The target is the transcription regulator PadR N-terminal domain-containing protein from Streptomycetaceae.

Target sequence: MSGLRMTTPTRMVLQALHAARQPLYGLEIAQQTGLGTGTVYPILKRLECRGFVHSTEESGQHPGRPARRYYQPASKEQS

Starting nanobody (VHH) binder, numbered sequentially along the chain: QLQLVESGGGLVQAGGSMRLSCAASGTIDDYVVGWHRQAPGKQRELVAKILNVITVYDDSVKGRFTISRDNTKNTVYLQMNSLKVEDTAVYYCAATAVFEPGVYYWGQGTQVTVSS

Computed backbone of the complex, before any changes:
């Protein structure tokens, strides 16, 4: 392992991101995995820190909600 | 190190069918395996991908193409039905490691030509 424990929730998050057609935001990941957001967000933070995922903040204005942060598997030579 | 070898391409009439194979040199259990295509003058685009039993398709091929894997081999297939001239491209197999950051492999490609 690359210094990251591959617990079942962590594997579920990675699998959801790799199986997705497009980047997902945290609530979508929680819904697809069945995990609570309190579990998903710490996993995403660790995965990004370790280079497994990349995130971007949604651009533009979104009245009535904060900008979403979208997550995707980190690209190799392209990220 | 994972090596991927595509086969099954060739010439086919519009409306016809063709099956592509991607043979991997080792287990693909922890990889997303996908088919990508590149038509002349266009960028390479995802056609379909499979992770275990979960499949994802580009909208342009949904209902016509089926990606599958052989549970007894390290082989992924793309069954292409109702082929159109716009499906003409070089088709590449790719595998992305789910649990290793930044690790992916490409095959050499196989030509698919759909004649009208």
């Amino acid at each position: 392992m690359s210094g990251l424990r591959m617990t079942t929730p962590t594997r579920m998050v990675l699998q959801a991101l790799h199986a997705a057609r497009q980047p997902l935001y945290g609530l979508e990941i929680a819904q697809q995995t069945g995990l609570g957001t309190g579990t998903v967000y710490p996993i995403l933070k660790r995965l990004e820190c370790r280079g497994f995922v990349h995130s971007t903040e949604e651009s533009g204005q979104h009245p009535g909600r904060p900008a979403r942060r979208y997550y995707q598997p980190a690209s190799k030579e392209q990220s | 190190q994972l090596q991927l070898v595509e086969s099954g391409g060739g010439l086919v009439q519009a409306g016809g069918s063709m099956r592509l194979s991607c043979a991997a040199s080792g287990t693909i259990d922890d990889y997303v395996v996908g088919w990508h295509r590149q038509a002349p003058g266009k960028q390479r685009e995802l056609v379909a991908k499979i992770l275990n039993v979960i499949t994802v398709y580009d909208d342009s091929v949904k209902g016509r193409f089926t990606i599958s894997r052989d549970n007894t081999k390290n082989t992924v297939y793309l069954q292409m039905n109702s082929l159109k001239v716009e499906d003409t491209a070089v088709y590449y197999c790719a595998a992305t490691a789910v649990f290793e950051p930044g690790v992916y492999y490409w095959g050499q490609g196989t030509q698919v030509t759909v004649s009208s």

All structures and binding effects described here are computed predictions, not measurements.

## Variant 1: Phe99→Tyr

Phe99→Tyr, in the binder's CDR3, underperforms the starting design in silico. The original phenylalanine rests against Arg11, Leu14 and Gln15 on a target helix. Tyrosine keeps the ring and adds only a hydroxyl, yet the variant cannot be placed reliably on the target, so its contacts offer no explanation. The starting design remains the running best.

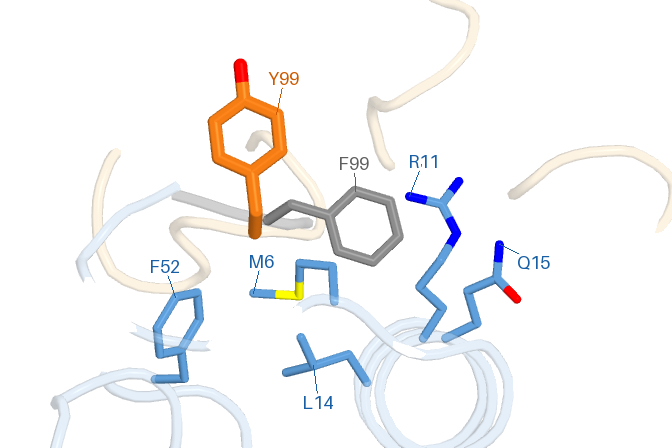
Phe99→Tyr laid onto the earlier design's pose, with the old side chain in gray, the new one in orange, and target residues Met6, Arg11, Leu14, Gln15 and Phe52 in blue. In every panel, a dashed line is a polar contact in that particular model; the description keeps to bonds found in a majority of the models.

## Variant 2: Phe99→Arg

With Phe99→Arg, predicted binding is weaker than for the starting design. The aromatic ring that lay against the target helix is gone, and no dependable binding mode emerges. A flexible, positively charged side chain is plausibly a poor partner for the target's hydrophobic Leu14 and similarly charged Arg11.

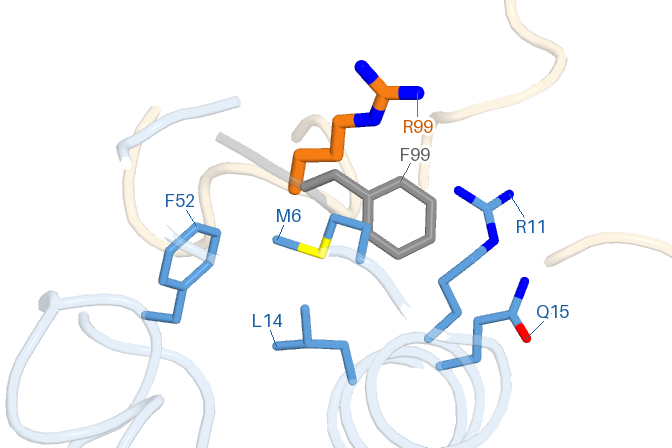
Phe99→Arg superimposed on the earlier pose, near target Arg11, Leu14 and Gln15.

## Variant 3: Pro101→Trp

The CDR3 substitution Pro101→Trp is predicted to destabilize the complex. Proline sits against Phe52 in a target loop, whereas the tryptophan variant's position on the target is uncertain. The much larger indole may not fit the space that the compact proline ring occupies.

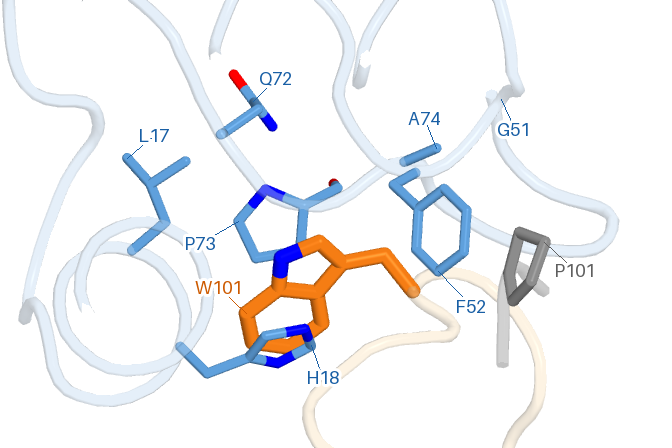
Pro101→Trp laid onto the earlier pose, with target residues including His18, Gly51, Phe52 and Pro73.

## Variant 4: Pro101→Asn

Pro101→Asn leaves predicted binding essentially unchanged. The binder adopts a different pose, in which asparagine hydrogen-bonds to target Arg50 in place of proline's contact with target Phe52. A polar interaction may offset a nonpolar one, although the shift in pose makes this more than a local exchange. The running best keeps Pro101.

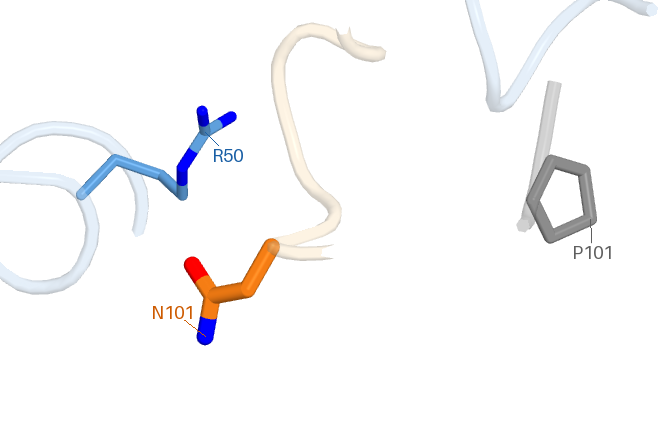
Pro101→Asn beside target Arg50, with the old binder laid onto the new pose.

## Variant 5: Ile54→Asn

The modelled interface improves with Ile54→Asn in CDR2. Both side chains lie against Ala19 on the target helix, so the contacts alone do not account for the gain. One possibility is that a partner as small as alanine leaves much of this position exposed to water, which would suit an amide better than a branched hydrocarbon. This variant becomes the running best, and Asn54 is carried forward.

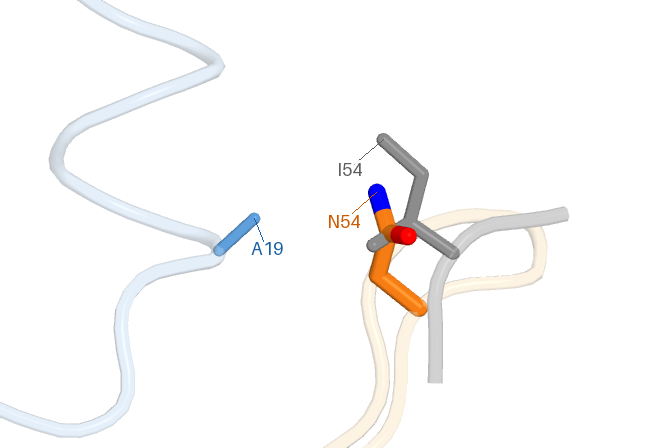
Ile54→Asn next to target Ala19.

## Variant 6: Tyr104→Phe

Tyr104→Phe, in CDR3, performs on a par with the running best in silico. Tyr104, which meets target Glu77 in the starting design, leans on the neighboring Lys76 in the running best, and phenylalanine does the same. The hydroxyl therefore seems to contribute little against this target loop. The substitution is not retained.

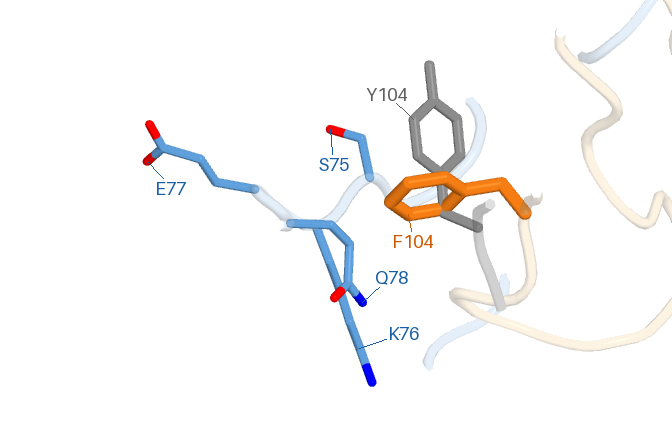
Tyr104→Phe alongside target Ser75, Lys76, Glu77 and Gln78.

## Variant 7: Asn54→Tyr

Predicted binding weakens when Asn54→Tyr is introduced. Tyrosine still touches target Ala19, but its large ring finds no additional partner. Asparagine thus fares better than both isoleucine and tyrosine, suggesting that this site prefers a small polar residue to a bulkier, more hydrophobic one. Asn54 stays.

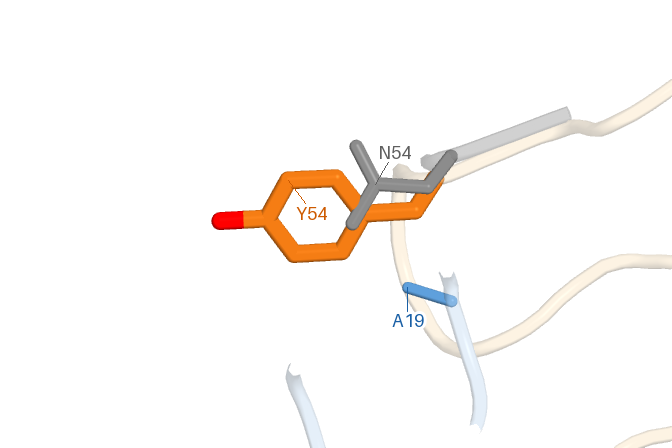
Asn54→Tyr with target Ala19.

## Variant 8: Val32→His

In CDR1, Val32→His is predicted to destabilize the complex severely. Valine presses against His18 on the target helix, and with histidine in its place the binder has no well-defined placement. A larger, polar ring may be unable to reproduce the close fit of valine's methyl groups against the target's imidazole.

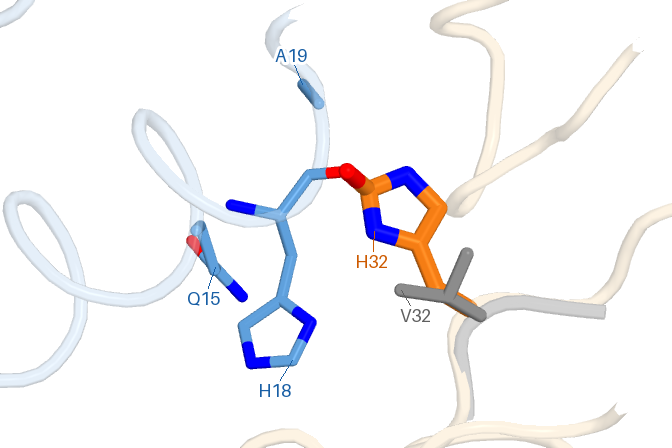
Val32→His near target Gln15, His18 and Ala19.

## Variant 9: Val98→His

Val98→His, in CDR3, underperforms the running best by a wide margin in silico. In the running best, valine nestles against target Leu14 and His18, one helical turn apart. The variant yields no trustworthy arrangement of the two proteins. Histidine probably brings too much bulk and polarity to a patch suited to a short aliphatic side chain.

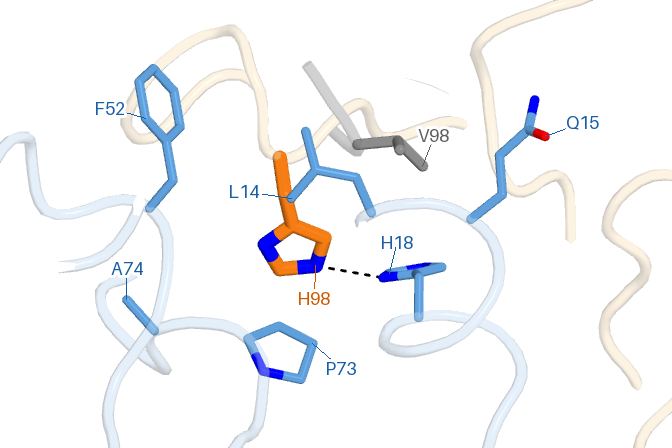
Val98→His among target residues including Leu14, Gln15, His18 and Phe52.

## Variant 10: Tyr105→Gln

The modelled interface deteriorates sharply with Tyr105→Gln, at the end of CDR3. Tyr105 has no persistent contact with the target, so a lost interaction does not explain why the variant fails to settle into a reliable pose. The ring may instead support the shape of CDR3 from within the nanobody.

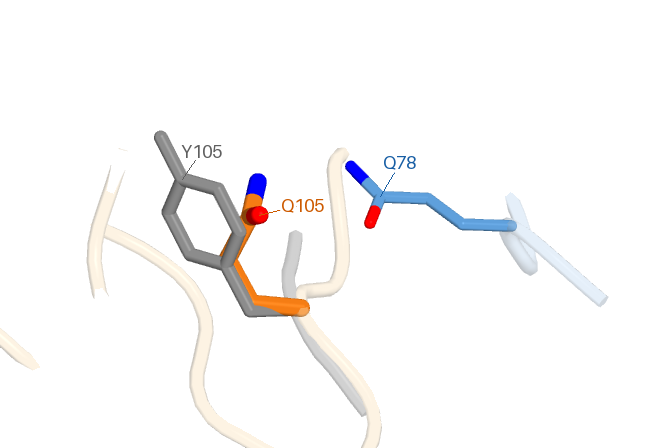
Tyr105→Gln superimposed on the earlier pose, with target Gln78.

## Variant 11: Phe99→Tyr

Phe99→Tyr, now made in the design carrying Asn54, outperforms the running best in silico. The ring keeps its contacts with target Arg11 and Leu14, additionally reaches Met6, and engages Gln15 through a hydrogen bond where phenylalanine only rested against it. Tyrosine's combination of an aromatic face and a polar tip appears to suit this mixed surface.

The same substitution underperforms in variant 1, which differs only at binder position 54. Its benefit may therefore depend on the background, or partly reflect variability in the predictions. The new running best carries Ile54→Asn/Phe99→Tyr.

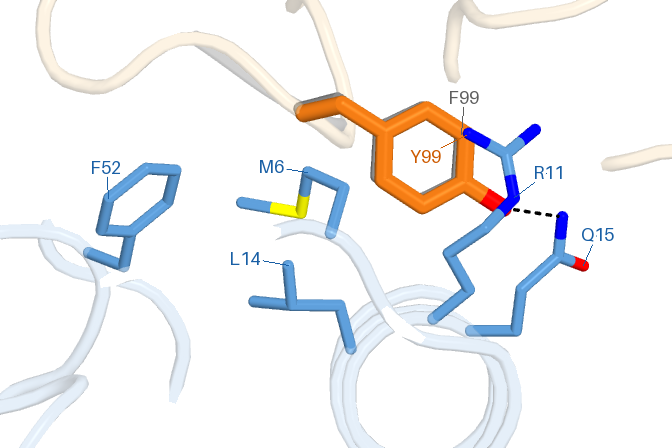
Phe99→Tyr with target Met6, Arg11, Leu14, Gln15 and Phe52.

## Variant 12: Tyr99→Arg

Predicted binding is much weaker after Tyr99→Arg. The substitution removes the side chain that spans target Met6, Arg11 and Leu14 and hydrogen-bonds to Gln15, and the resulting complex is poorly defined. Arginine is disfavored here in both backgrounds, consistent with a need for an aromatic ring and with repulsion from target Arg11.

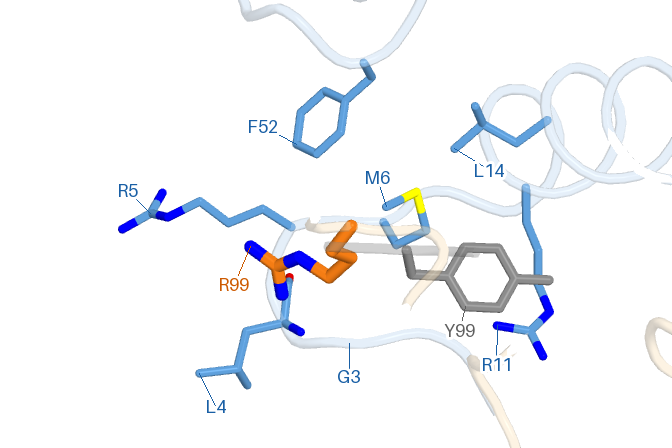
Tyr99→Arg amid target residues including Arg5, Met6, Arg11 and Leu14.

## Variant 13: Leu51→Thr

The CDR2 substitution Leu51→Thr greatly underperforms in silico. Leucine covers Gln15, His18 and Ala19 along the target helix, while the threonine variant cannot be positioned with any assurance. Shorter and more polar, threonine probably lacks the reach and nonpolar surface to bridge these residues.

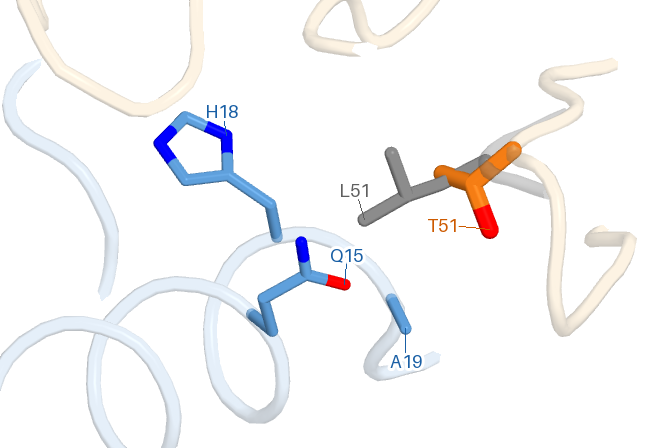
Leu51→Thr laid onto the earlier pose, facing target Gln15, His18 and Ala19.

## Variant 14: Val32→Ile

With Val32→Ile, the modelled interface deteriorates markedly. Isoleucine adds just one methylene group to the CDR1 side chain that meets target His18, yet no convincing pose remains. Because polar histidine and nonpolar isoleucine both fare badly here, a tight limit on size is a likelier explanation than polarity alone.

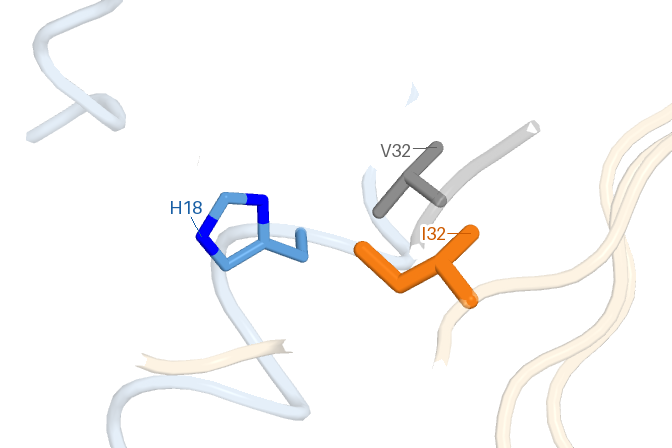
Val32→Ile beside target His18.

## Variant 15: Ala97→Met

Ala97→Met, in CDR3, gives weaker predicted binding than the running best. Alanine only grazes target His18, and methionine, despite its length, makes no lasting contact with the target. Elsewhere, binder Tyr104 moves from target Lys76 to Ser75. The larger side chain may nudge CDR3 out of its preferred shape while adding nothing to the interface.

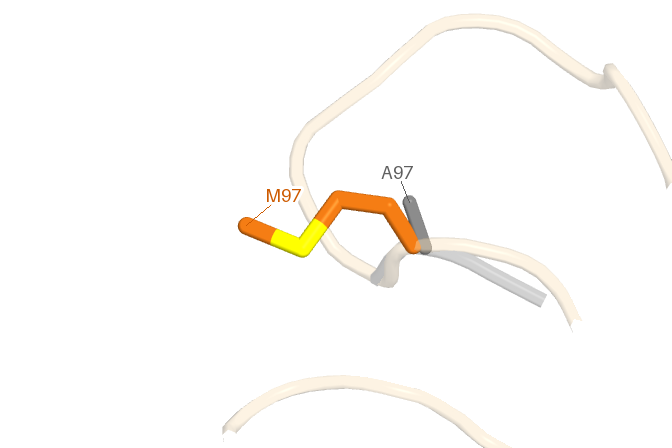
Ala97→Met, with no target residue near enough to be drawn.

## Variant 16: Lys49→Arg

Lys49→Arg, in CDR2, is predicted to destabilize the complex substantially. Lysine donates hydrogen bonds to the backbone of target His18 and Ala20, where the helix gives way to a loop and carbonyl oxygens are typically available. The arginine variant's binding mode is unresolved. Since the positive charge is preserved, the site seems to depend on the reach and compact ammonium group of lysine, which a broad, flat guanidinium may not mimic.

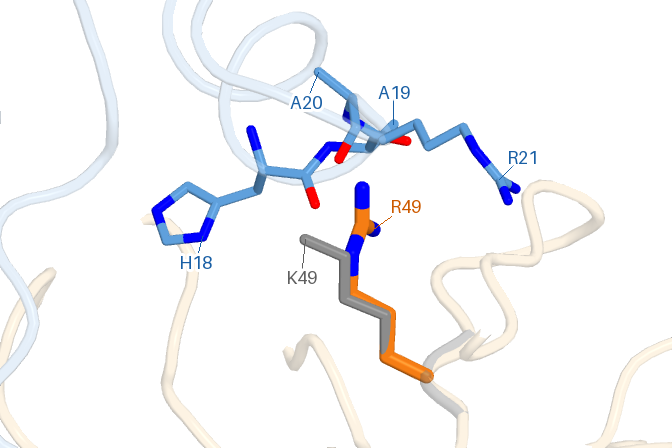
Lys49→Arg superimposed on the earlier pose, with target His18, Ala19, Ala20 and Arg21.

## Variant 17: Thr96→Asp

Predicted binding becomes far weaker with Thr96→Asp in CDR3. Threonine hydrogen-bonds to target Glu77, whereas aspartate loses that bond and only brushes target His18. Binder Lys49 also loses its hydrogen bond to the backbone of target Ala20. A carboxylate cannot replace the hydroxyl as a donor and would tend to repel the glutamate, which may unsettle the interface as far as CDR2.

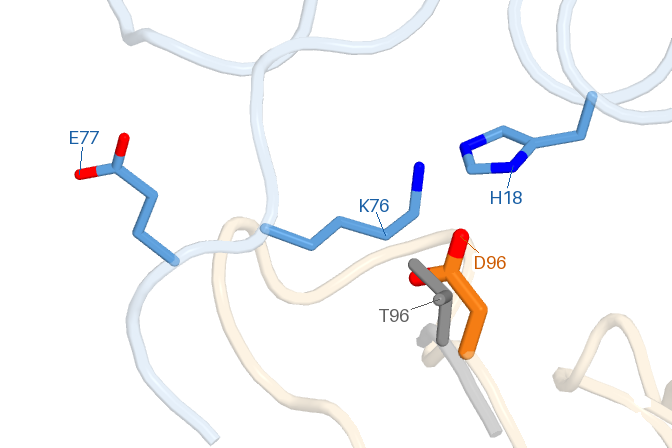
Thr96→Asp with target His18, Lys76 and Glu77.

## Variant 18: Val98→His

Val98→His, this time in the design carrying both Asn54 and Tyr99, heavily underperforms the running best in silico. As in variant 9, valine's fit against target Leu14 and His18 gives way to an uncertain pose. The neighboring tyrosine does not rescue the substitution, strengthening the inference that position 98 needs a compact nonpolar residue.

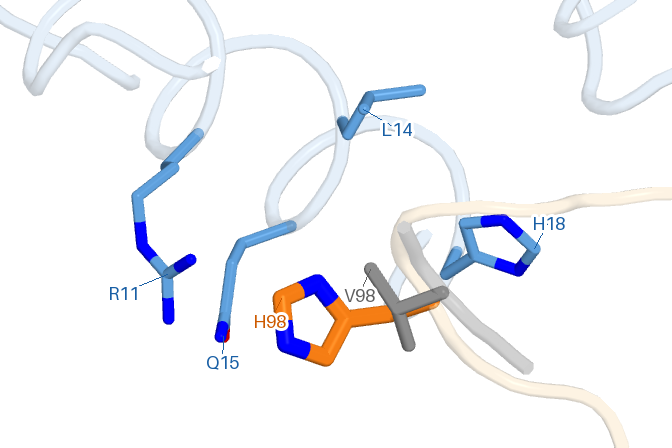
Val98→His laid onto the earlier pose, near target Arg11, Leu14, Gln15 and His18.

## Variant 19: Tyr104→Arg

Tyr104→Arg is predicted to stabilize the complex relative to the running best. Tyrosine lies against target Lys76, while arginine makes only glancing contact with Lys76 and Ser79, so direct contacts do not explain the gain. A flexible, well-hydrated side chain may suit this edge of the interface, and longer-range attraction to target Glu77 is conceivable, although no salt bridge is modelled. Arg104 is kept.

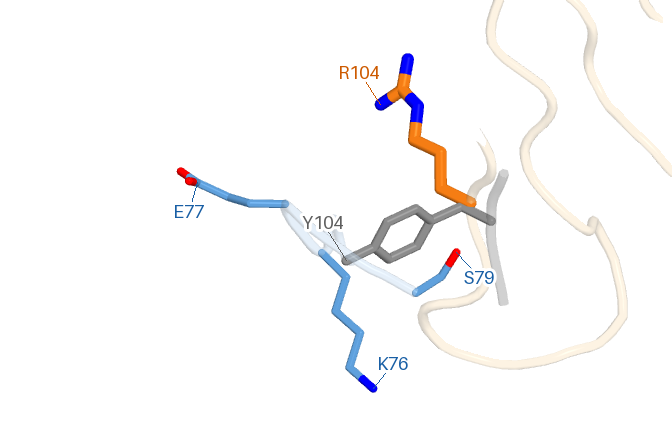
Tyr104→Arg alongside target Lys76, Glu77 and Ser79.

## The best design and what the predictions favor

The best design overall is variant 19, which carries Ile54→Asn/Phe99→Tyr/Tyr104→Arg. Its predicted binding is much stronger than that of the starting design, and its interface is modelled with moderate confidence.

Final sequence: QLQLVESGGGLVQAGGSMRLSCAASGTIDDYVVGWHRQAPGKQRELVAKILNVNTVYDDSVKGRFTISRDNTKNTVYLQMNSLKVEDTAVYYCAATAVYEPGVRYWGQGTQVTVSS

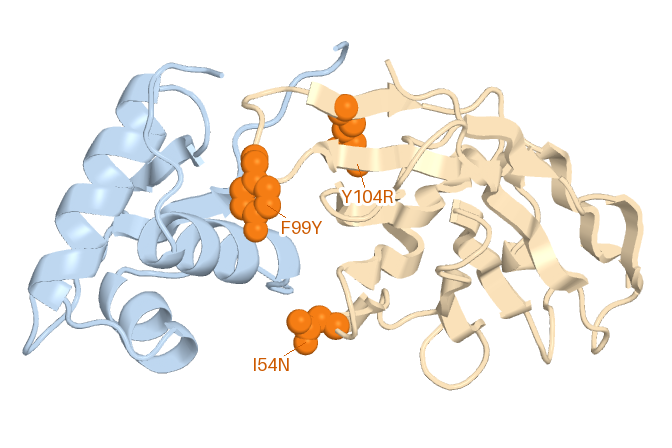
The whole final complex, with the target in pale blue, the binder in pale orange, and the side chains that differ from the start as orange spheres.

The predictions favor a binder that fits closely against the target helix from Arg11 to Ala19. Valines at binder positions 32 and 98 and leucine at 51 gather around target His18. Position 99 favors an aromatic ring, and in the presence of Asn54 this is best a tyrosine, which contacts target Met6, Arg11 and Leu14 and hydrogen-bonds to Gln15. Binder Pro101 rests on target Gly51 and Phe52, although asparagine does about as well in a different pose.

Around this core, the predictions favor lysine at 49 for the target backbone at His18 and Ala20, threonine over aspartate at 96, a small polar asparagine at 54, and arginine over tyrosine at 104. The final model also has hydrogen bonds from binder Asn52 to target Gln15 and from the binder's Tyr57 backbone to target Arg21. That arginine contacts binder Val56, forms a salt bridge with Asp59 and lies near the like-charged Lys62, but the contributions of these positions are untested.

The changes to avoid, by these predictions, are added bulk at binder positions 32, 97, 98 and 101, a large hydrophobic residue at 54, a short polar one at 51, positive charge at 99 and negative charge at 96. Even the conservative Val32→Ile and Lys49→Arg carry large predicted penalties, and Tyr105 is best retained despite having no regular partner on the target.